# Computed substitutions in a minibinder against the SsrA-binding protein of *Bacillus cereus*

## Starting design and how it sits

The target was the SsrA-binding protein from *Bacillus cereus*, a small RNA-binding protein that helps bacteria rescue stalled ribosomes. The binder was a 93-residue helical minibinder. All structures and all changes in binding described here are the output of a computational model; none was measured in an experiment.

Target sequence: MPKGTGKVIAQNKKAFHDYFIEETYEAGLVLQGTEIKSIRAGRVNLKDAFARVHNGEVWVHNMHINTYEQGNRFNHDPLRTRKLLLHKKEIDKLAGAAKETGYALVPLRIYLKNGFAKMALGLAKGKKQYDKRHDLKEKEAKREIARAFRDRQKM

Starting binder sequence: SQDEAMAQILRDAAQYVEDNAGAFSKDNDDEDALFDAQLGLNIRVRRRLRRNGISLDDPVVKVLARLRDALGENGRPGVFIRLIRIMIERLEQ

A model of the two together, with the target as the first chain:
């Protein structure tokens, strides 16, 4: 569970199919112009969003925040890279963990806490594409279990 | 042993799903509760696997991940628990 309570704005449900999620961190967002108004309106998309540690800061990429129609001249780029606000200790931990092969920093949720936009940022290990399943009948699952134990013996 | 550690991880996962069965049930229409339950299950399993040095390439781990994903889609916590117990039985033999 992300830290704190607040109104949920957006969730990255695809993340459960793509990743083994290990930890979550509550991060602030450095926003521009009318982005907060778009967030409050629920006009945020986390699909394909990811974060990177660069020069001691954490940056989120591919987080789409719709433009606000009344902000014509000073509207933001909907996909601009945005700085995340985390404690120094948290940034150092994420930097170390992100060095391990197959780890990713994945935005999981955007929510409002005391009027501020916050992000639940996940430390996650990527799954291989063919490990994904959407539906698994009980009979098929029992067969897969038997196969898995045979395969495990060969390891 | 890794078999004992795996069996305990599976027990903890089954217990977590049982304790949160309402959130996983297909009758549940609270999407936030389902998201939170899915996240919690993911974190509990991953932390215990890492703590015990168990590879994510372990075939039993892959089945567990597939059962977890199916649970989030089909809303059948009883089926999940039953299948986990089959795996535990095989580990303890």
């Amino acid at each position: 569970m992300p830290k704190g309570t607040g109104k949920v704005i957006a969730q990255n449900k695809k993340a459960f199919h793509d990743y083994f999620i290990e930890e979550t961190y509550e991060a602030g967002l450095v926003l521009q112009g009318t982005e907060i108004k778009s967030i409050r309106a629920g006009r945020v998309n986390l699909k394909d969003a990811f974060a990177r540690v660069h020069n001691g800061e954490v940056w989120v990429h591919n987080m789409h925040i719709n433009t606000y129609e009344q902000g014509n001249r000073f509207n933001h780029d909907p996909l601009r890279t945005r700085k995340l606000l985390l404690h120094k200790k948290e940034i150092d931990k994420l930097a170390g963990a992100a060095k391990e092969t197959g780890y990713a920093l994945v935005p999981l949720r955007i929510y409002l806490k005391n009027g501020f936009a916050k992000m639940a940022l996940g430390l996650a290990k990527g799954k291989k594409q063919y490990d994904k399943r959407h539906d698994l009948k009980e009979k098929e699952a029992k067969r897969e279990i038997a196969r898995a134990f045979r395969d495990r013996q060969k390891m | 042993s890794q078999d004992e550690a795996m069996a305990q991880i599976l027990r903890d996962a089954a217990q977590y799903v049982e304790d949160n069965a309402g959130a996983f049930s297909k009758d549940n229409d609270d999407e936030d509760a389902l998201f939170d339950a899915q996240l919690g299950l993911n974190i509990r399993v991953r932390r215990r696997l890492r703590r015990n040095g168990i590879s994510l390439d372990d075939p039993v781990v892959k089945v567990l991940a597939r059962l977890r994903d199916a649970l989030g889609e089909n809303g059948r916590p009883g089926v999940f628990i039953r299948l986990i117990r089959i795996m535990i039985e095989r580990l303890e033999q």

In the starting model, three of the binder's helices carried most of the interface. Helix 2 lay against the target's K13 and F16 and its strand residues, with F35 packed among Q11, K13, F16, L108 and R109. Helix 3 met A148, R152 and E144, while helix 4 placed V79, L83, M87 and L91 along the target helix containing E138, I145 and F149. Near the ends of this surface, the binder's D3 and D58 both paired with the target's R152.

Each trial altered the best design so far, called the reference, and a variant replaced it only if it ranked higher.

## Trial 1: D3→N + F35→Y

D3, in helix 1, formed a salt bridge with the target's R152. F35, in helix 2, packed against Q11, K13, F16, L108 and R109. The first substitution removed a negative charge, and the second added a hydroxyl to an aromatic ring.

The pair was predicted to impair binding, and the reference was kept. The model gave no pose reliable enough to show new contacts. Asparagine cannot replace the charge pairing with R152, which may have contributed, but the two effects were not separated.

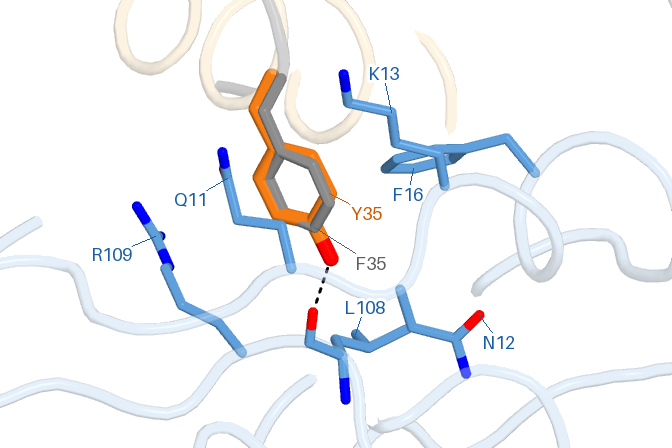
Close-up of F35→Y with the target's Q11, N12, K13, F16, L108 and R109; the old side chain is gray, the new one orange and the target's residues blue. Throughout, dashed lines are the polar contacts of just the one model drawn; the text goes by what most predictions agree on, which may be fewer bonds.

## Trial 2: D3→E

The same helix 1 position was changed alone, from aspartate to the longer glutamate, with the salt bridge to R152 again at stake.

Computed binding was essentially unchanged, and the reference stayed in place. E3 still paired with R152, and the binder's R66 gained contact with the target's E144. Both acids carry the charge that R152 can pair with, which probably explains the similar result.

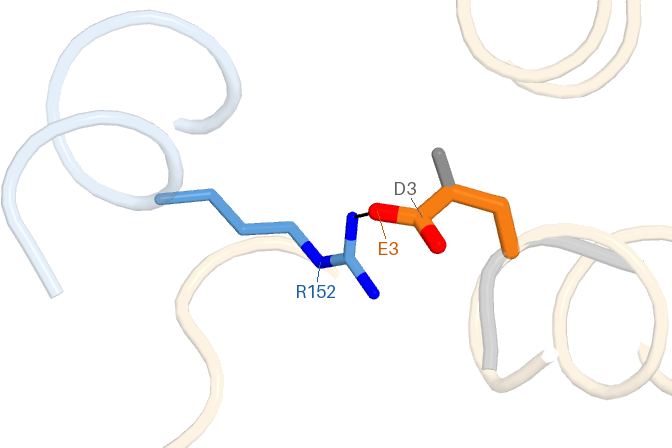
Close-up of D3→E with the target's R152, the old binder laid onto the new pose.

## Trial 3: D32→V

D32, near the start of helix 2, rested against the target's V8. This substitution exchanged a charged side chain for a branched, apolar one.

The complex was predicted to be stabilized by a large margin, and the variant became the new reference. V32 kept the contact with V8, while F35 also reached N12, R46 reached F20 and D69 reached H17. The likely reason is polarity: valine suits an apolar neighbor better than a carboxylate does.

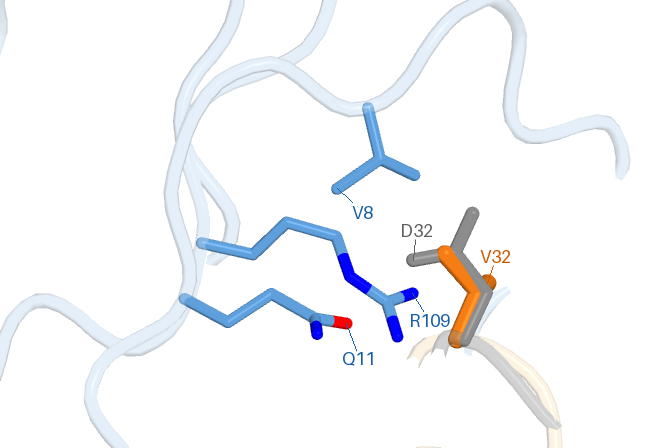
Close-up of D32→V with the target's V8, Q11 and R109.

## Trial 4: Q38→E + R90→E

Q38, in the middle of helix 2, packed on the target's F16. R90, near the end of helix 4, lay against A146 and F149. Both became glutamate.

The modelled interaction got stronger, and both substitutions were carried forward. E38 kept its contact with F16 and added a salt bridge with K13. E90 held on to F149 but no longer touched A146. The new charge pair at K13 is a plausible source of the gain, though the trial cannot divide the credit between the two positions.

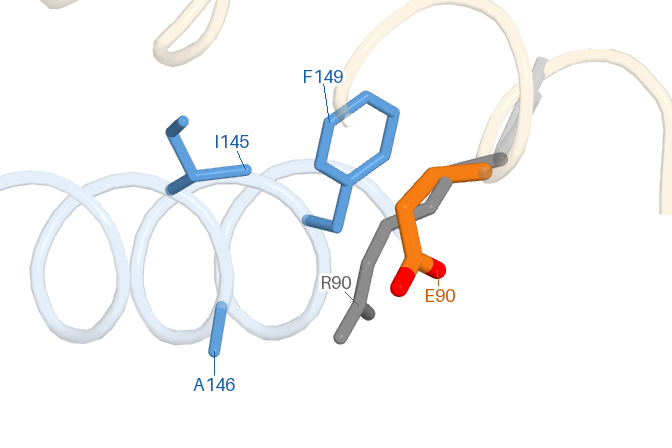
Close-up of R90→E with the target's I145, A146 and F149.

## Trial 5: L56→I + L67→K

L56, in the loop between helices 2 and 3, packed on the target's F20 and K125, and its backbone hydrogen-bonded to Y130. L67, in helix 3, made only slight contact with L136 and A141.

This variant was expected to be a much weaker binder, and the reference was retained. K67 packed on L136 and A141 and formed a salt bridge with E144. I56 still met F20 and K125, but its backbone bond to Y130 was gone, as was the bond from the binder's R66 to the backbone of R133. Those losses may have outweighed the new salt bridge; which substitution was responsible remains open.

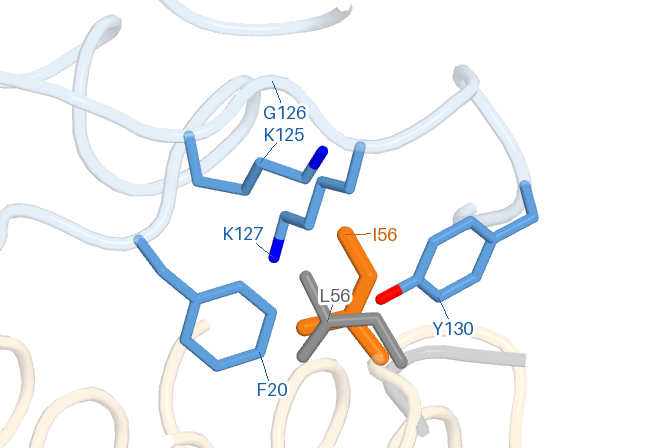
Close-up of L56→I with the target's F20, K125, G126, K127 and Y130.

## Trial 6: R46→Y

R46, in helix 2, packed on the target's F20, I21 and E22, paired with E22 through a salt bridge and hydrogen-bonded to Y103. Tyrosine replaced this positive charge with an aromatic ring.

Computed binding barely moved, and the arginine remained in the reference. Y46 packed on F20 alone. Elsewhere, R50 gained a salt bridge with E100 and N74 a hydrogen bond to the backbone of H134, while N42 lost its bond to the backbone of Y19. Gains and losses seem to have roughly balanced.

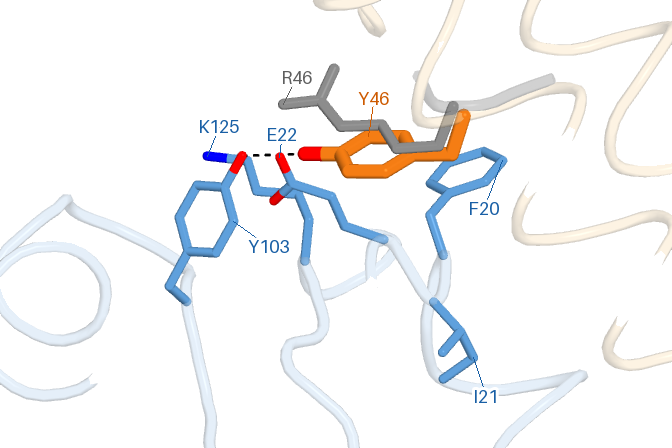
Close-up of R46→Y with the target's F20, I21, E22, Y103 and K125.

## Trial 7: R46→Y + R68→M

The position 46 substitution was repeated with a second one in helix 3. R68 packed on the target's F20 but also sat close to K127, which carries the same charge. R46 still had the contacts described in the previous trial.

Computed binding went up sharply, and both substitutions entered the reference. Y46 now packed on F20, E22 and K125 and hydrogen-bonded to Y103. M68 had no steady contact with the target. Since R46→Y alone had changed little, the gain depended on R68→M, either by itself or in combination. Relief of the repulsion near K127 is the likeliest reason.

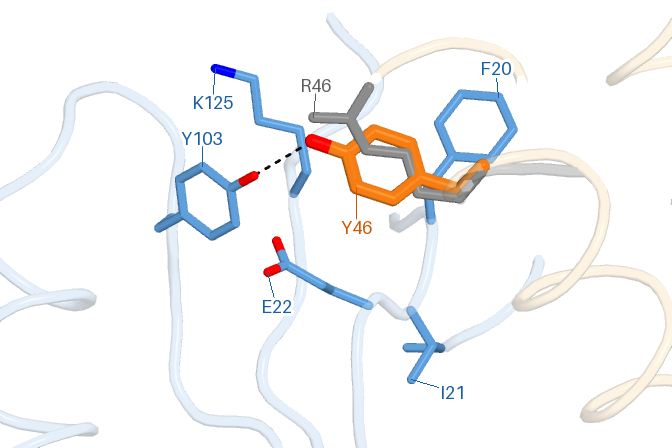
Close-up of R46→Y, made together with R68→M, with the target's F20, I21, E22, Y103 and K125.

## Trial 8: A65→S

A65, in helix 3, packed on the target's Y130. Serine is only slightly larger and brings a hydroxyl group.

The predicted strength was about level with the reference, which kept its alanine. S65 stayed against Y130 and gained a hydrogen bond to K127. That extra bond brought no clear predicted benefit, perhaps because polar groups at a surface must give up water to form one.

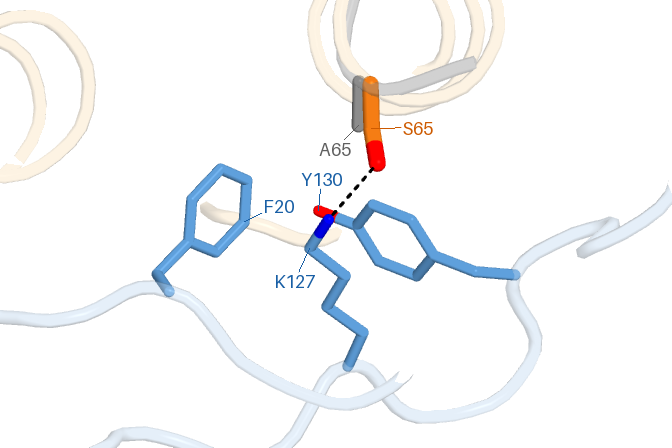
Close-up of A65→S with the target's F20, K127 and Y130.

## Trial 9: Y46→E + E73→Q

Y46 packed on the target's F20, E22 and K125 and hydrogen-bonded to Y103. E73, in helix 3, hydrogen-bonded to H17 and packed on H17 and H134. One substitution introduced a negative charge and the other removed one.

The complex was predicted to be strongly destabilized, and the reference was kept. E46 still touched F20 and E22 but lay close to E22's matching charge, and the bond to Y103 was lost. Q73 made only marginal contact with K13. Repulsion between E46 and E22 is a likely factor, although the loss of E73's contacts could also have counted.

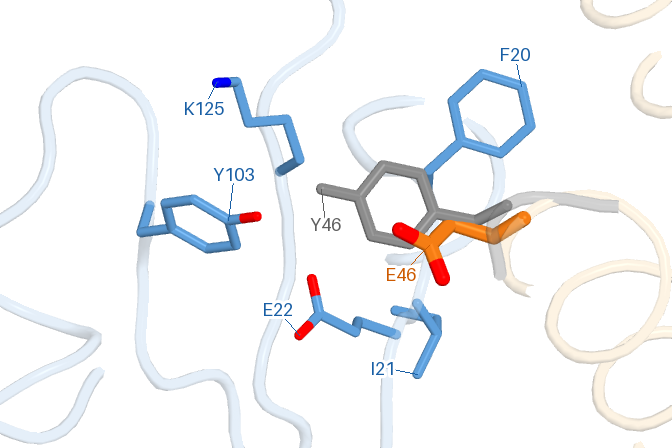
Close-up of Y46→E with the target's F20, I21, E22, Y103 and K125.

## Trial 10: Y46→P

Position 46 was changed alone, so the same packing on F20, E22 and K125 and the bond to Y103 were in play. The new residue was proline, in the body of helix 2.

Predicted binding fell steeply, and Y46 stayed in the reference. No trustworthy pose emerged from which to read contacts. Proline lacks the backbone hydrogen that helices use for their internal bonding, so a disturbed helix 2 is a reasonable inference.

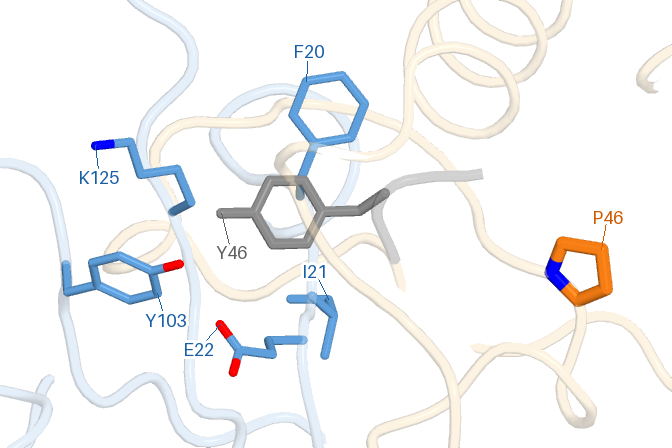
Close-up of Y46→P with the target's F20, I21, E22, Y103 and K125, the variant laid onto the earlier design's pose.

## Trial 11: D36→E + D58→M

D36, in helix 2, formed a salt bridge with the target's R109. D58, in the loop before helix 3, packed on R152 and paired with its charge. The first substitution lengthened an acid; the second replaced one with an apolar side chain.

The variant was expected to be a far weaker binder, and both aspartates were kept. Again the model offered no dependable pose. Methionine cannot form a salt bridge with R152, which may explain part of the drop, but the contribution of D36→E is unknown.

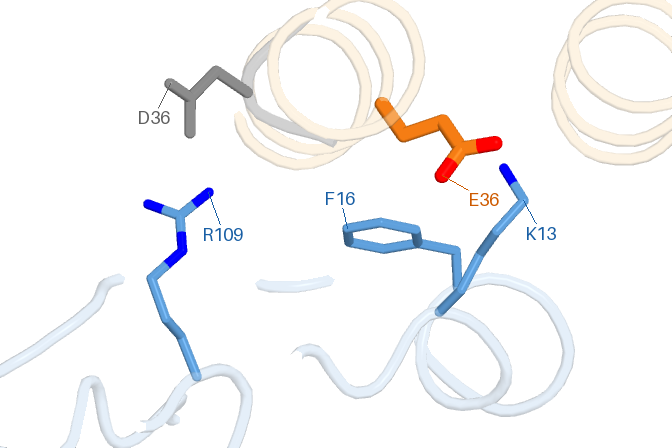
Close-up of D36→E with the target's K13, F16 and R109, the variant laid onto the earlier design's pose.

## Trial 12: Y46→R + E90→M

This trial returned arginine to position 46, where Y46 touched F20, E22, K125 and Y103. It also replaced E90, which packed on F149 from helix 4, with methionine.

The pair was predicted to impair binding, and the reference was unchanged. R46 packed on F20, I21, E22 and K125, paired with E22 and kept the bond to Y103; M90 remained on F149. N42 lost its bond to the backbone of Y19, and V63 its contact with A148. With so much retained at the substituted positions, the contacts do not clearly explain the decline.

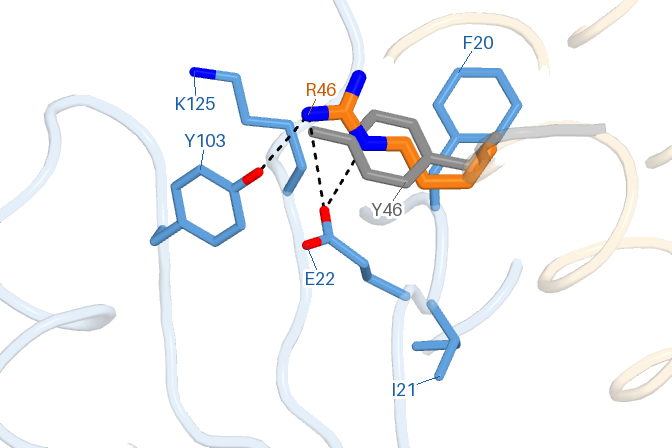
Close-up of Y46→R with the target's F20, I21, E22, Y103 and K125.

## Trial 13: E38→W + G72→T

E38 formed a salt bridge with the target's K13 and packed on F16. G72, in helix 3, hydrogen-bonded to K13 through its backbone. Both substitutions introduced bulkier side chains.

The modelled interaction got weaker, and neither substitution was adopted. W38 packed on A15 and F16, and T72 also touched F16, but both earlier interactions with K13 disappeared. Tryptophan has no negative charge to offer K13, a probable part of the loss.

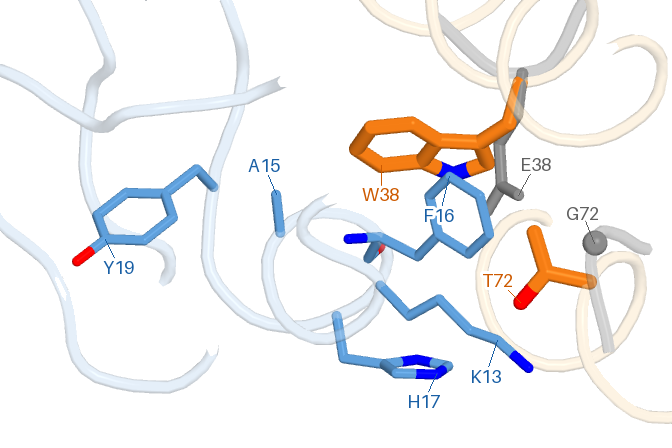
Close-up of E38→W and G72→T with the target's K13, A15, F16, H17 and Y19.

## Trial 14: N42→Y + Y46→F

N42, in helix 2, hydrogen-bonded to the backbone of the target's Y19 and I21 and packed on F20 and I21. Y46 contributed its packing and its bond to Y103. The second substitution removed only the tyrosine's hydroxyl.

Computed binding went down by a wide margin, and the reference stood. Y42 bonded instead to the backbone of F16 and to K127. F46 packed on F20 alone. Phenylalanine cannot make the side-chain hydrogen bond to Y103, which may have contributed alongside the loss of N42's strand contacts.

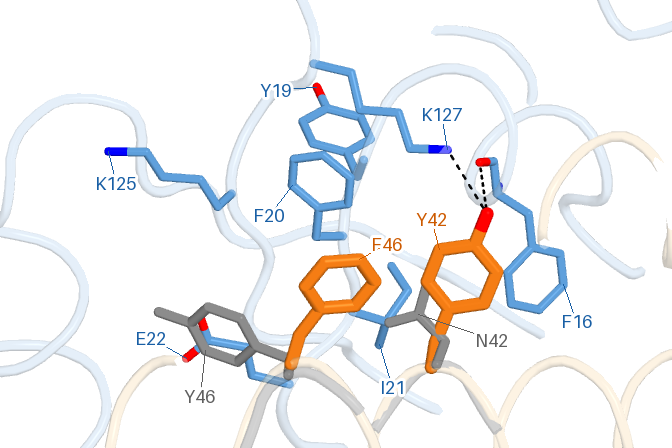
Close-up of N42→Y and Y46→F with the target's F16, Y19, F20, I21, E22, K125 and K127.

## Trial 15: R47→S

R47, in helix 2, used its side chain to hydrogen-bond to the backbone of the target's E22. Serine is much shorter and uncharged.

This single substitution was predicted to impair binding, so R47 was retained. S47 only grazed E22. N42 also lost its bond to the backbone of Y19, and E31 its backbone bond to Q11. The short side chain probably could not maintain the arginine's hold on the strand.

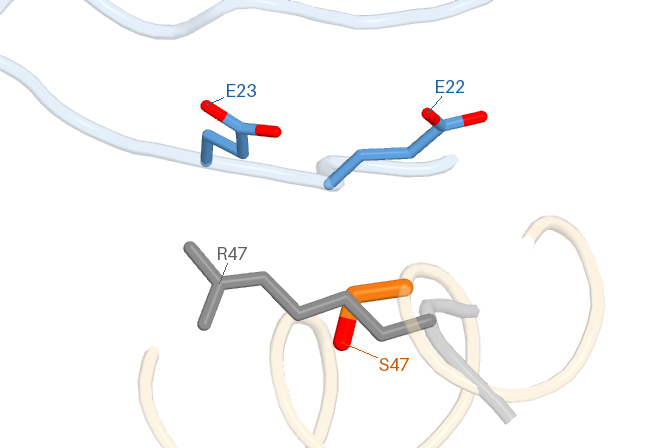
Close-up of R47→S with the target's E22 and E23.

## Trial 16: D57→Q

D57, in the loop before helix 3, made only slight contact with the target's M155. Glutamine is longer and neutral.

The model predicted no meaningful change, and D57 remained. Q57 hydrogen-bonded to the backbone of K128, while V63 gained contact with E144 and D69 a bond to H17. These additions did not register as stronger predicted binding, and the contacts do not show why.

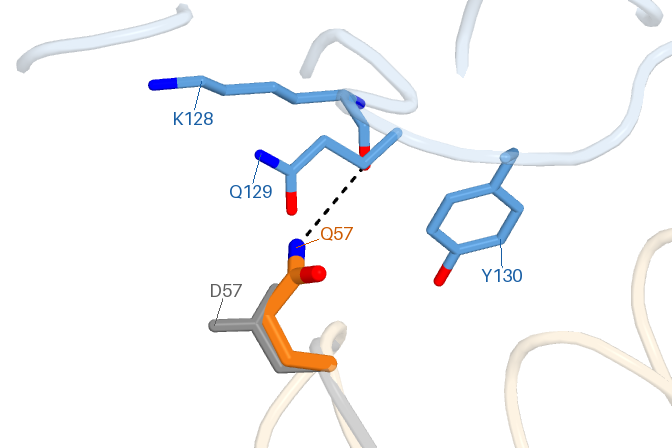
Close-up of D57→Q with the target's K128, Q129 and Y130.

## Final design

The best design was the reference set in trial 7. It carried D32→V, Q38→E, R46→Y, R68→M and R90→E, and was predicted to bind far more strongly than the starting design.

Final binder sequence: SQDEAMAQILRDAAQYVEDNAGAFSKDNDDEVALFDAELGLNIRVYRRLRRNGISLDDPVVKVLARLMDALGENGRPGVFIRLIRIMIEELEQ

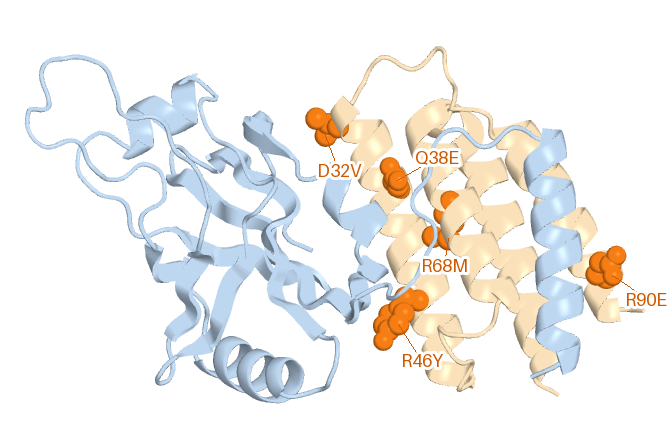
The whole final complex, with the target pale blue, the binder pale orange and the side chains that differ from the start shown as orange spheres.

## What this target wants from a binder

The predictions favor a helix 2 that matches the target residue by residue. Position 32 wants an apolar side chain against V8, the clearest single-substitution gain. At position 38, glutamate suits K13, although it was always tested with another change. Position 47 wants arginine, which reaches the backbone of E22.

Position 46 favors tyrosine in the final setting, touching F20, E22, K125 and Y103. Proline there was clearly unfavorable in the model; glutamate, arginine and phenylalanine also accompanied losses, but each came with a second substitution. N42's bonds to the backbone of Y19 and I21 appear worth keeping, with the same caution.

Acids suit the target's arginines. Position 3 accepted either aspartate or glutamate opposite R152, while D36 and D58, facing R109 and R152, are best left alone until tested separately. F35 fills a mixed apolar and basic site, and its replacement by tyrosine was never isolated. In helix 4, L83, M87 and L91 supply apolar contacts to I145 and F149 but were not tested; the preference at position 90 is unresolved.

The main thing to avoid is placing like charges together: a positive side chain at position 68 near K127, or a negative one at 46 near E22. Positions 57 and 65 tolerated the polar substitutions tried, a reminder that an added hydrogen bond does not by itself promise stronger predicted binding.